Designing a nanobody against a bacterial DUF2188 domain

This site on a bacterial DUF2188 domain-containing protein combines a strand that offers backbone hydrogen bonds, several tyrosine rings, and a helix rich in acidic residues. A binder must cover the rings while finding partners for the polar groups it shields from water. Nothing here is measured: every structure and outcome is a prediction.

Target sequence: MTQRYYTLAVREDGVWAPQYGAYSRADVHEEMLDYAERHALKDLRIIVTGDGQAAIDAAIARLNAKRGAK

Starting nanobody: EVQLVESGGGLVQPGGSLRLSCAASGSTISLYGSAWYRQAPGKGRELVAGISSGGRIRYADSVKGRFTISRDNAKNTLYLQMNSLRPEDTAVYYCAFSSSGYLLVGLFDYWGQGTLVTVSS

Structure prediction before any mutation:
């Protein structure tokens, strides 16, 4: 059974990068709220993956390939 | 290979202060995400404070305003200044490095042996 992992992705200067990740969505959501004090919500995203660096890297790459909708 | 050695733990009264050090060898600290974790008896490890390789700092809510994480690249050392200590801060403190450079809890690659902090009257 693959354990779900939650990662806060933040877009700065047009590029998404992971900033914080945890096994608890609530913990990652709290971190996202802190980032929202200085970032627009469109530049913040919680991604859900399996628990591994490769899965997180792939998800971030997909966000960057989409040019972040706005 | 990266090796991490913590020091500075001890017994302190509530309201007291301690400074933890994590000496790194085998690589340069600035290339990693660096963090302090703690584990109280009977509980899981939790992130206390971290610095990403790019310099972004995060604290657990329970320590904000009381603890300060810093690093000294010249000494290749990570620090945690702990002020206004409470009995709830009693734990073994570990330093940990992430080769990704990001603060991904549960995915840190290198760990120290731990240093015990006891806050008690």
């Amino acid at each position: 059974m693959t354990q779900r992992y939650y990662t806060l992705a933040v877009r700065e200067d047009g590029v998404w990068a992971p900033q914080y990740g945890a096994y608890s969505r609530a913990d990652v959501h709290e971190e996202m709220l802190d980032y929202a004090e200085r970032h627009a919500l469109k530049d913040l995203r919680i991604i859900v993956t399996g628990d591994g660096q490769a899965a997180i890297d792939a998800a971030i790459a997909r966000l960057n390939a989409k040019r972040g909708a706005k | 290979e990266v090796q991490l050695v913590e020091s500075g733990g001890g017994l302190v009264q509530p309201g007291g202060s301690l400074r933890l050090s994590c000496a790194a060898s085998g690589s340069t600290i600035s290339l990693y995400g660096s963090a302090w974790y703690r584990q109280a008896p009977g509980k899981g490890r939790e992130l206390v404070a971290g610095i990403s390789s790019g310099g972004r700092i995060r604290y657990a809510d329970s320590v904000k305003g009381r603890f300060t994480i810093s690093r000294d690249n010249a000494k290749n050392t990570l620090y945690l200044q702990m002020n206004s200590l409470r009995p709830e801060d009693t734990a073994v403190y570990y330093c940990a490095f992430s080769s990704s450079g990001y603060l991904l809890v549960g995915l840190f690659d290198y760990w120290g042996q731990g240093t015990l902090v006891t806050v008690s009257s």

Residues are numbered sequentially along each chain, without an antibody scheme. At the start, the nanobody's CDR3 loop pairs with the backbone of target Gly21, while its CDR2 residues Arg56 and Arg58 reach target glutamates and tyrosines. Each step alters the working design, the best nanobody so far, and is compared with it.

Step 1. S100L, in CDR3, is predicted to weaken binding. Binder Ser100 only grazes target Gln53, and with leucine there the calculation finds no reliable bound arrangement. The contacts cannot show why, and serine stays.

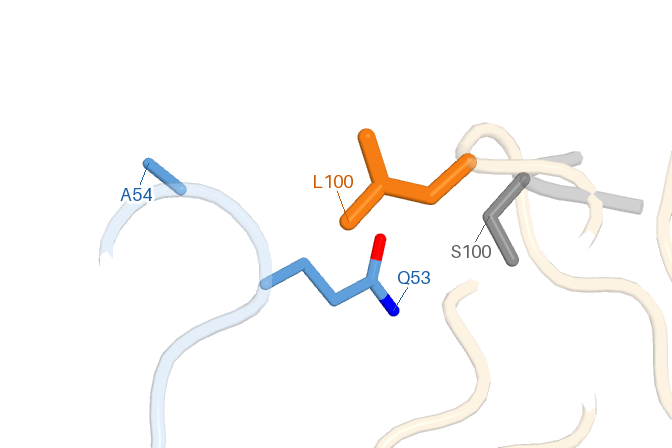
S100L beside target Gln53 and Ala54, with the old side chain gray, the new one orange and target residues blue. In every panel, a dashed line is a polar contact in that particular model; some don't hold up in repeat predictions, and the text doesn't count them.

Step 2. S100E also ranks lower. Glutamate puts a negative charge where serine brushed target Gln53, and again no dependable complex emerges, so the cause remains open. The swap is dropped.

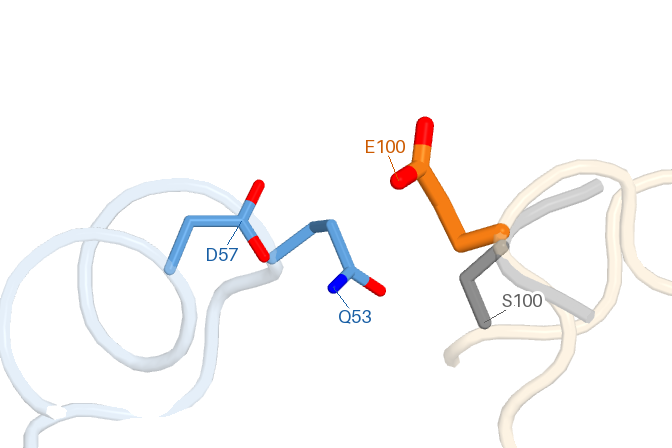
S100E with target Gln53 and Asp57, the variant laid onto the earlier design's pose.

Step 3. L103I, in CDR3, is predicted to bind better. Both residues form a backbone hydrogen bond with target Gly21, but isoleucine also packs against target Tyr20. Its branch close to the backbone suits an extended strand and plausibly places carbon atoms nearer the tyrosine. Ile103 joins the working design.

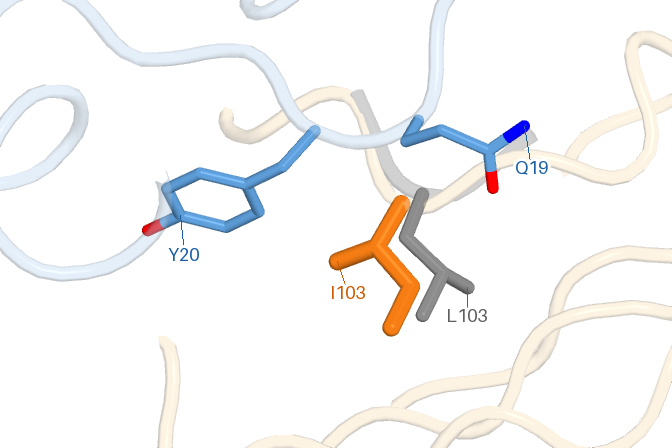
L103I with target Gln19 and Tyr20.

Step 4. Y102L and L104V, made together in CDR3, are strongly disfavored by the calculation. Binder Tyr102 rests on target Pro18 and Gln19, while binder Leu104 lightly touches target Tyr5, Thr7, Tyr20, Gly21, Gln53 and Ile56. With both side chains smaller, the nanobody cannot be placed with confidence. Lost surface coverage is a possible cause, but neither swap can be singled out, and both are discarded.

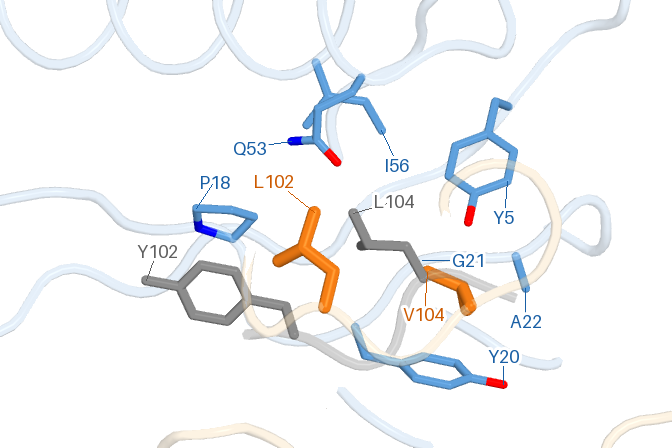
Y102L and L104V with target Tyr5, Pro18, Tyr20, Gly21, Ala22, Gln53 and Ile56, the variant laid onto the earlier design's pose.

Step 5. Y102F is predicted to bind worse. Phenylalanine keeps the ring and the packing on target Pro18, but loses the contact with target Gln19. The hydroxyl may help seat the ring along this strand, although no hydrogen bond from it is seen. Tyrosine remains.

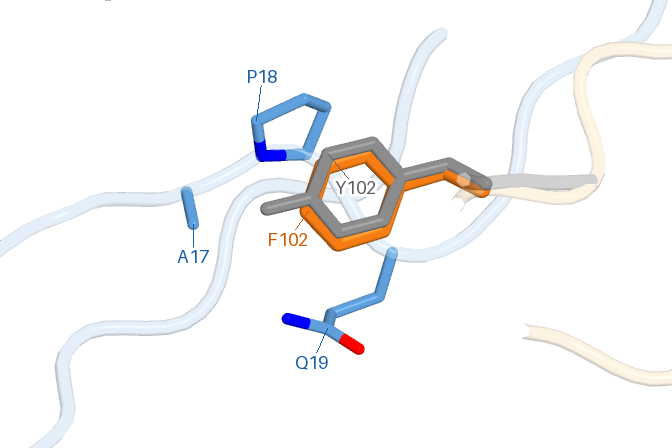
Y102F with target Ala17, Pro18 and Gln19.

Step 6. R58Y in CDR2, combined with S100T, ranks far lower. Binder Arg58 packs on target Tyr20, hydrogen-bonds to it, and forms a salt bridge with target Glu31; binder Ser100 merely skims target Gln53. The variant has no trustworthy bound structure. Tyrosine cannot supply the salt bridge, a likely cost, but threonine may contribute too. Neither is kept.

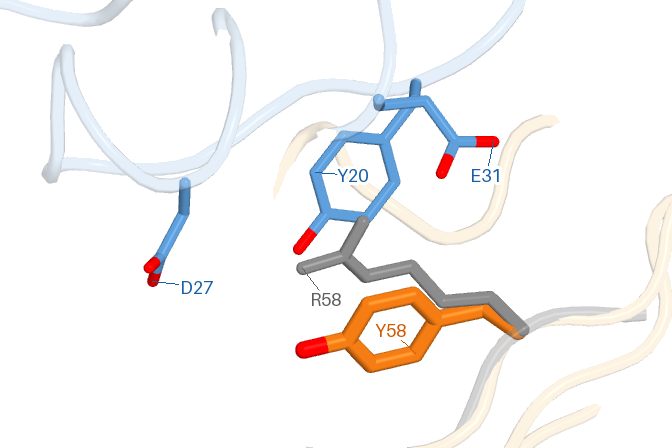
R58Y with target Tyr20, Asp27 and Glu31, the variant laid onto the earlier design's pose.

Step 7. G33A in CDR1 and V105E in CDR3 are together predicted to strengthen binding greatly. Binder position 33 has no stable target contact before or after. Glu105 preserves valine's backbone hydrogen bonds with target Tyr5 and Gly21 and its packing on target Tyr20 and Ala22, then adds a hydrogen bond to Tyr20. Binder Tyr102 also gains contact with target Ala17. The new hydrogen bond may outweigh the glutamate's proximity to negatively charged target Asp27, while alanine could steady the nanobody internally. The credit cannot be divided, and both swaps enter the working design.

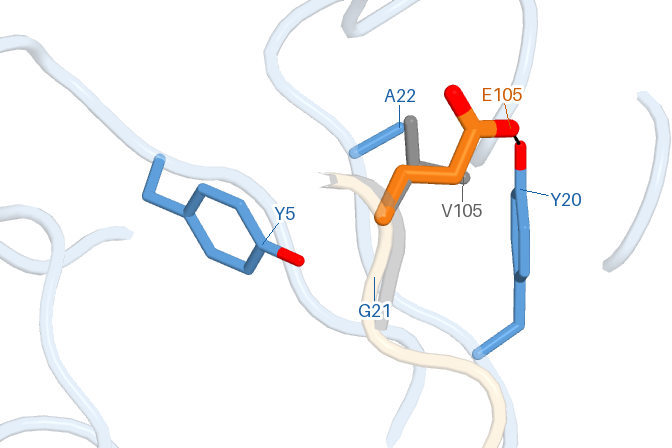
V105E with target Tyr5, Tyr20, Gly21 and Ala22.

Step 8. Y102A is disfavored by the calculation. Alanine still touches target Pro18 and Gln19 but no longer reaches target Ala17, and binder Leu104 loses its packing on target Tyr20. Together with step 5, this suggests that the whole tyrosine, ring and hydroxyl, covers this strand best. It is retained.

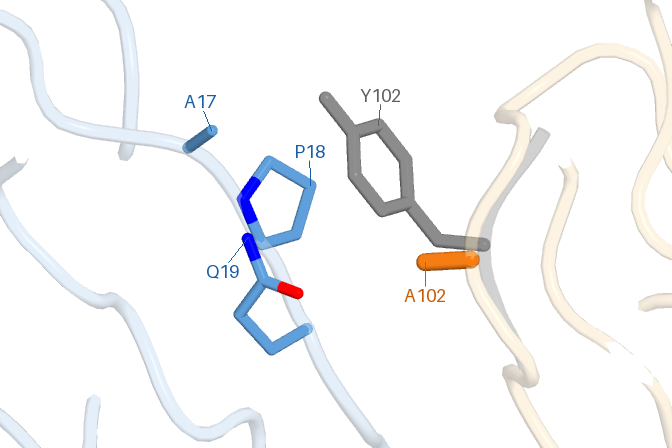
Y102A with target Ala17, Pro18 and Gln19.

Step 9. S100R with I103L is predicted to bind much worse. The new contacts look attractive: binder Arg100 packs on target Gln53, hydrogen-bonds to it, and forms a salt bridge with target Asp57. Binder Leu103 keeps isoleucine's contacts with target Tyr20 and Gly21. However, binder Leu104 trades target Tyr20 for Tyr5 and Ile56, and binder Leu107 gains target Asp51, suggesting that the loop sits differently. Undoing step 3 may account for part of the loss, but the contacts do not explain its size. Both swaps are rejected.

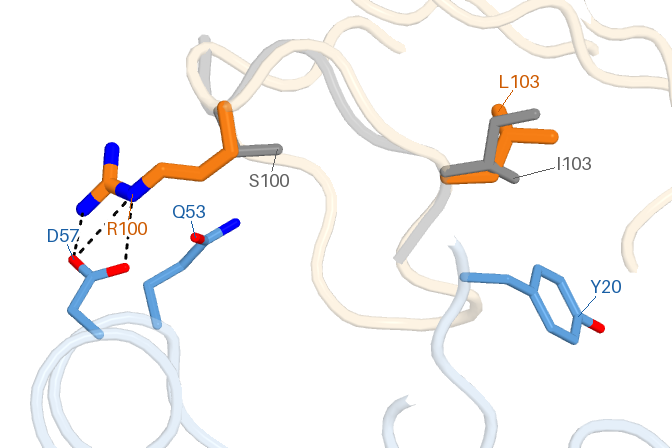
S100R and I103L with target Tyr20, Gln53 and Asp57.

Step 10. With S100K alone, the design ranks lower. Lysine packs on target Gln53, which serine scarcely meets, but forms no salt bridge, and binder Tyr102 loses target Ala17. Extra contact at this position may come at the expense of fit elsewhere in the loop. Serine stays.

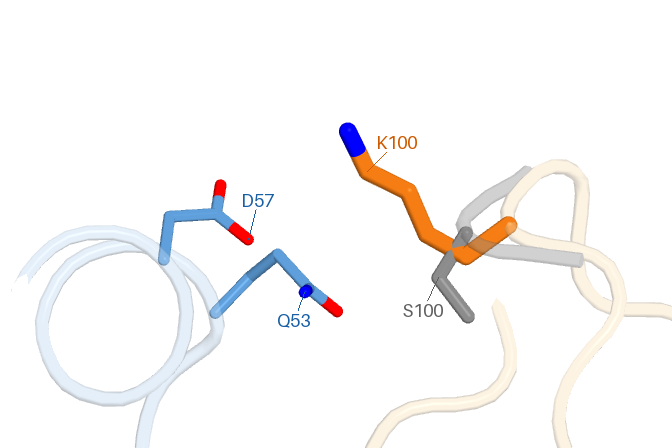
S100K with target Gln53 and Asp57.

Step 11. The pair R58M and E105Q is predicted to weaken binding sharply. Binder Met58 still packs on target Tyr20, but lacks arginine's hydrogen bond to it and the salt bridge to target Glu31. Binder Gln105 keeps the backbone bonds and the packing on target Ala22, yet neither packs on Tyr20 nor hydrogen-bonds to it. That tyrosine thus loses two polar partners at once, a plausible cause that cannot be assigned to one swap. The working design is unchanged.

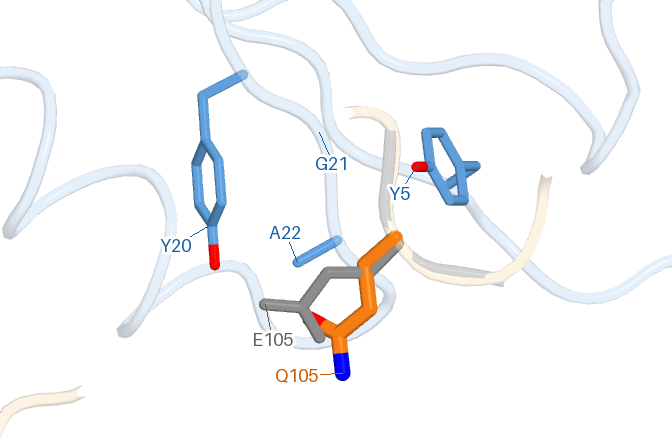
E105Q with target Tyr5, Tyr20, Gly21 and Ala22.

Step 12. The calculation disfavors R58I. Isoleucine packs on target Tyr20 and Glu31 but can form neither arginine's hydrogen bond nor its salt bridge, and binder Glu105 also loses its packing on Tyr20. This single swap supports the inference that position 58 needs arginine's charged, hydrogen-bonding tip as well as its bulk. Arginine is kept.

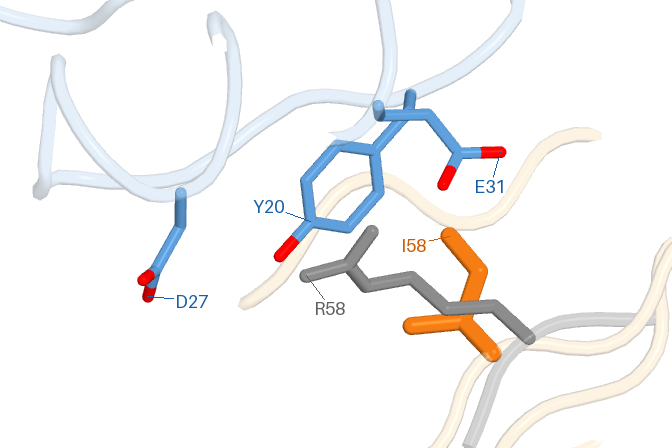
R58I with target Tyr20, Asp27 and Glu31.

Step 13. E105H is predicted to bind worse. Histidine preserves the backbone bonds to target Tyr5 and Gly21 and the packing on target Ala22, but gives up both side-chain interactions with target Tyr20. Relieving the like-charge pairing with target Asp27 apparently does not make up for that loss, so glutamate remains.

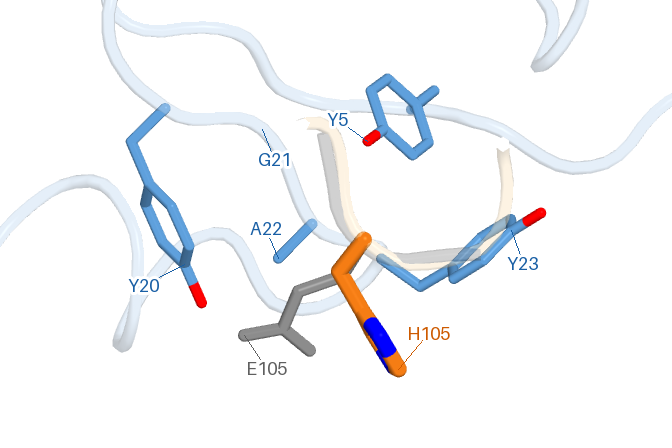
E105H with target Tyr5, Tyr20, Gly21, Ala22 and Tyr23.

Step 14. G106P, in CDR3, ranks much lower. Glycine makes only a glancing contact with target Tyr23, whereas proline packs on target Tyr5, Asp51, Gly52 and Ile56. Binder Leu104 also gains target Ile56, and binder Glu105 is no longer near target Asp27. These apparent gains do not explain the outcome. Proline may exclude a backbone shape that glycine allows, and it is not adopted.

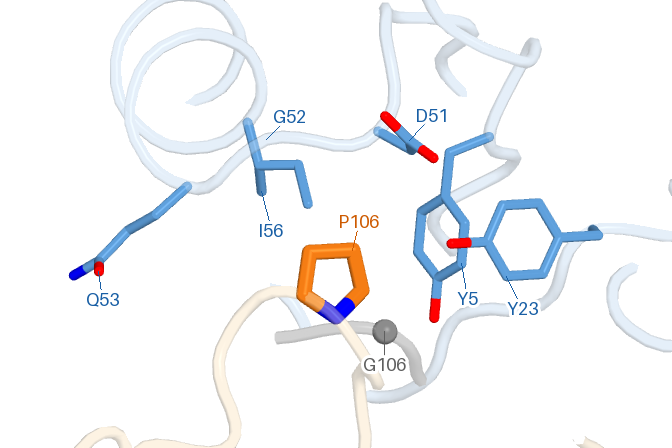
G106P with target Tyr5, Tyr23, Asp51, Gly52, Gln53 and Ile56, the old binder laid onto the new pose.

Step 15. S100G is predicted to weaken binding. The light touch on target Gln53 disappears, as does the packing of binder Leu104 on target Tyr20. Since both smaller and larger residues rank below serine, it may matter more for loop shape than for direct contact. It stays in place.

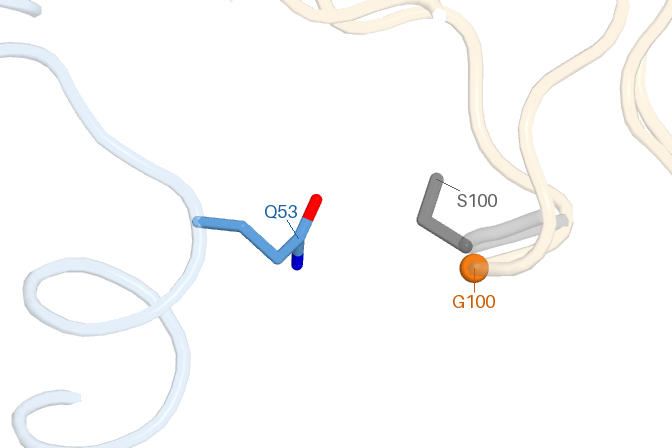
S100G with target Gln53.

Step 16. E105S is strongly disfavored by the calculation. Serine keeps the backbone bonds and the contact with target Ala22, but loses the packing and hydrogen bond at target Tyr20, probably because it is too short. Glutamine and histidine miss the same tyrosine, so length or polarity alone seems insufficient. Glu105 is retained.

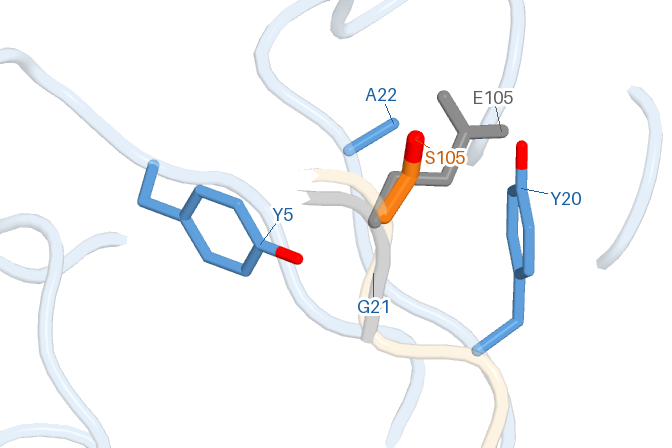
E105S with target Tyr5, Tyr20, Gly21 and Ala22.

Step 17. L107I, in CDR3, ranks lower. Isoleucine keeps leucine's packing on target Tyr5 and Gly52 and adds target Gln53, so the contacts offer no clear reason. The same exchange that is favored at binder position 103 is disfavored here, and leucine stays.

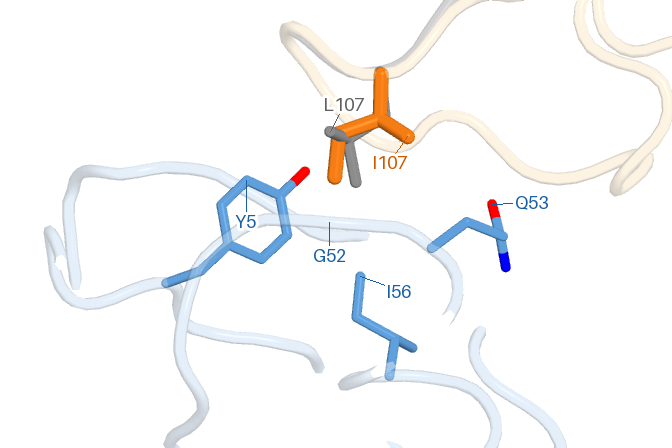
L107I with target Tyr5, Gly52, Gln53 and Ile56.

The best design overall is that of step 7, carrying G33A, L103I and V105E. It is predicted to bind far better than the starting nanobody, with moderate confidence in the modelled interface.

Final nanobody: EVQLVESGGGLVQPGGSLRLSCAASGSTISLYASAWYRQAPGKGRELVAGISSGGRIRYADSVKGRFTISRDNAKNTLYLQMNSLRPEDTAVYYCAFSSSGYILEGLFDYWGQGTLVTVSS

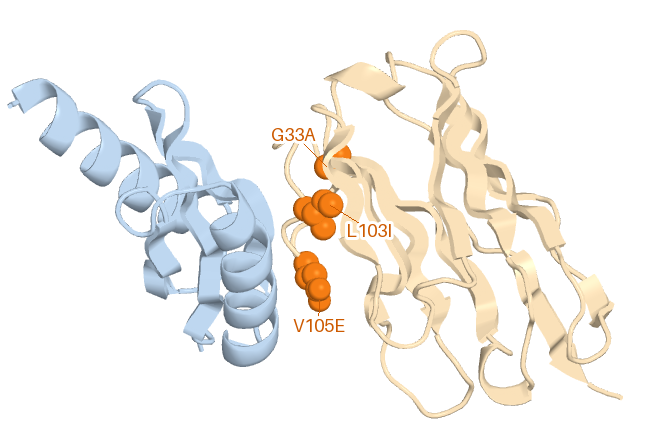
The whole final complex, with the target pale blue, the binder pale orange and side chains that differ from the start as orange spheres.

The predictions favor a binder that pairs its backbone with target Gly21 and surrounds target Tyr20. Binder Ile103 and Leu104 supply nonpolar packing on that tyrosine, while Arg58 and Glu105 both pack on it and hydrogen-bond to it. Arg58 also offers target Glu31 a positive charge, as does binder Arg56, which contacts target Tyr35 too but is never varied. On either side, the calculation prefers tyrosine at binder position 102 over target Ala17 to Gln19, and leucine at 107 against target Tyr5 and Gly52. Ala33 comes along with Glu105, its own contribution unknown.

The predictions argue against removing the charge at binder position 58 or 105, trimming Tyr102, replacing Ser100, or putting proline at 106. Added contacts around target Gln53 and Ile56 bring no predicted gain in these designs, so the priority is to preserve the fit around Tyr20.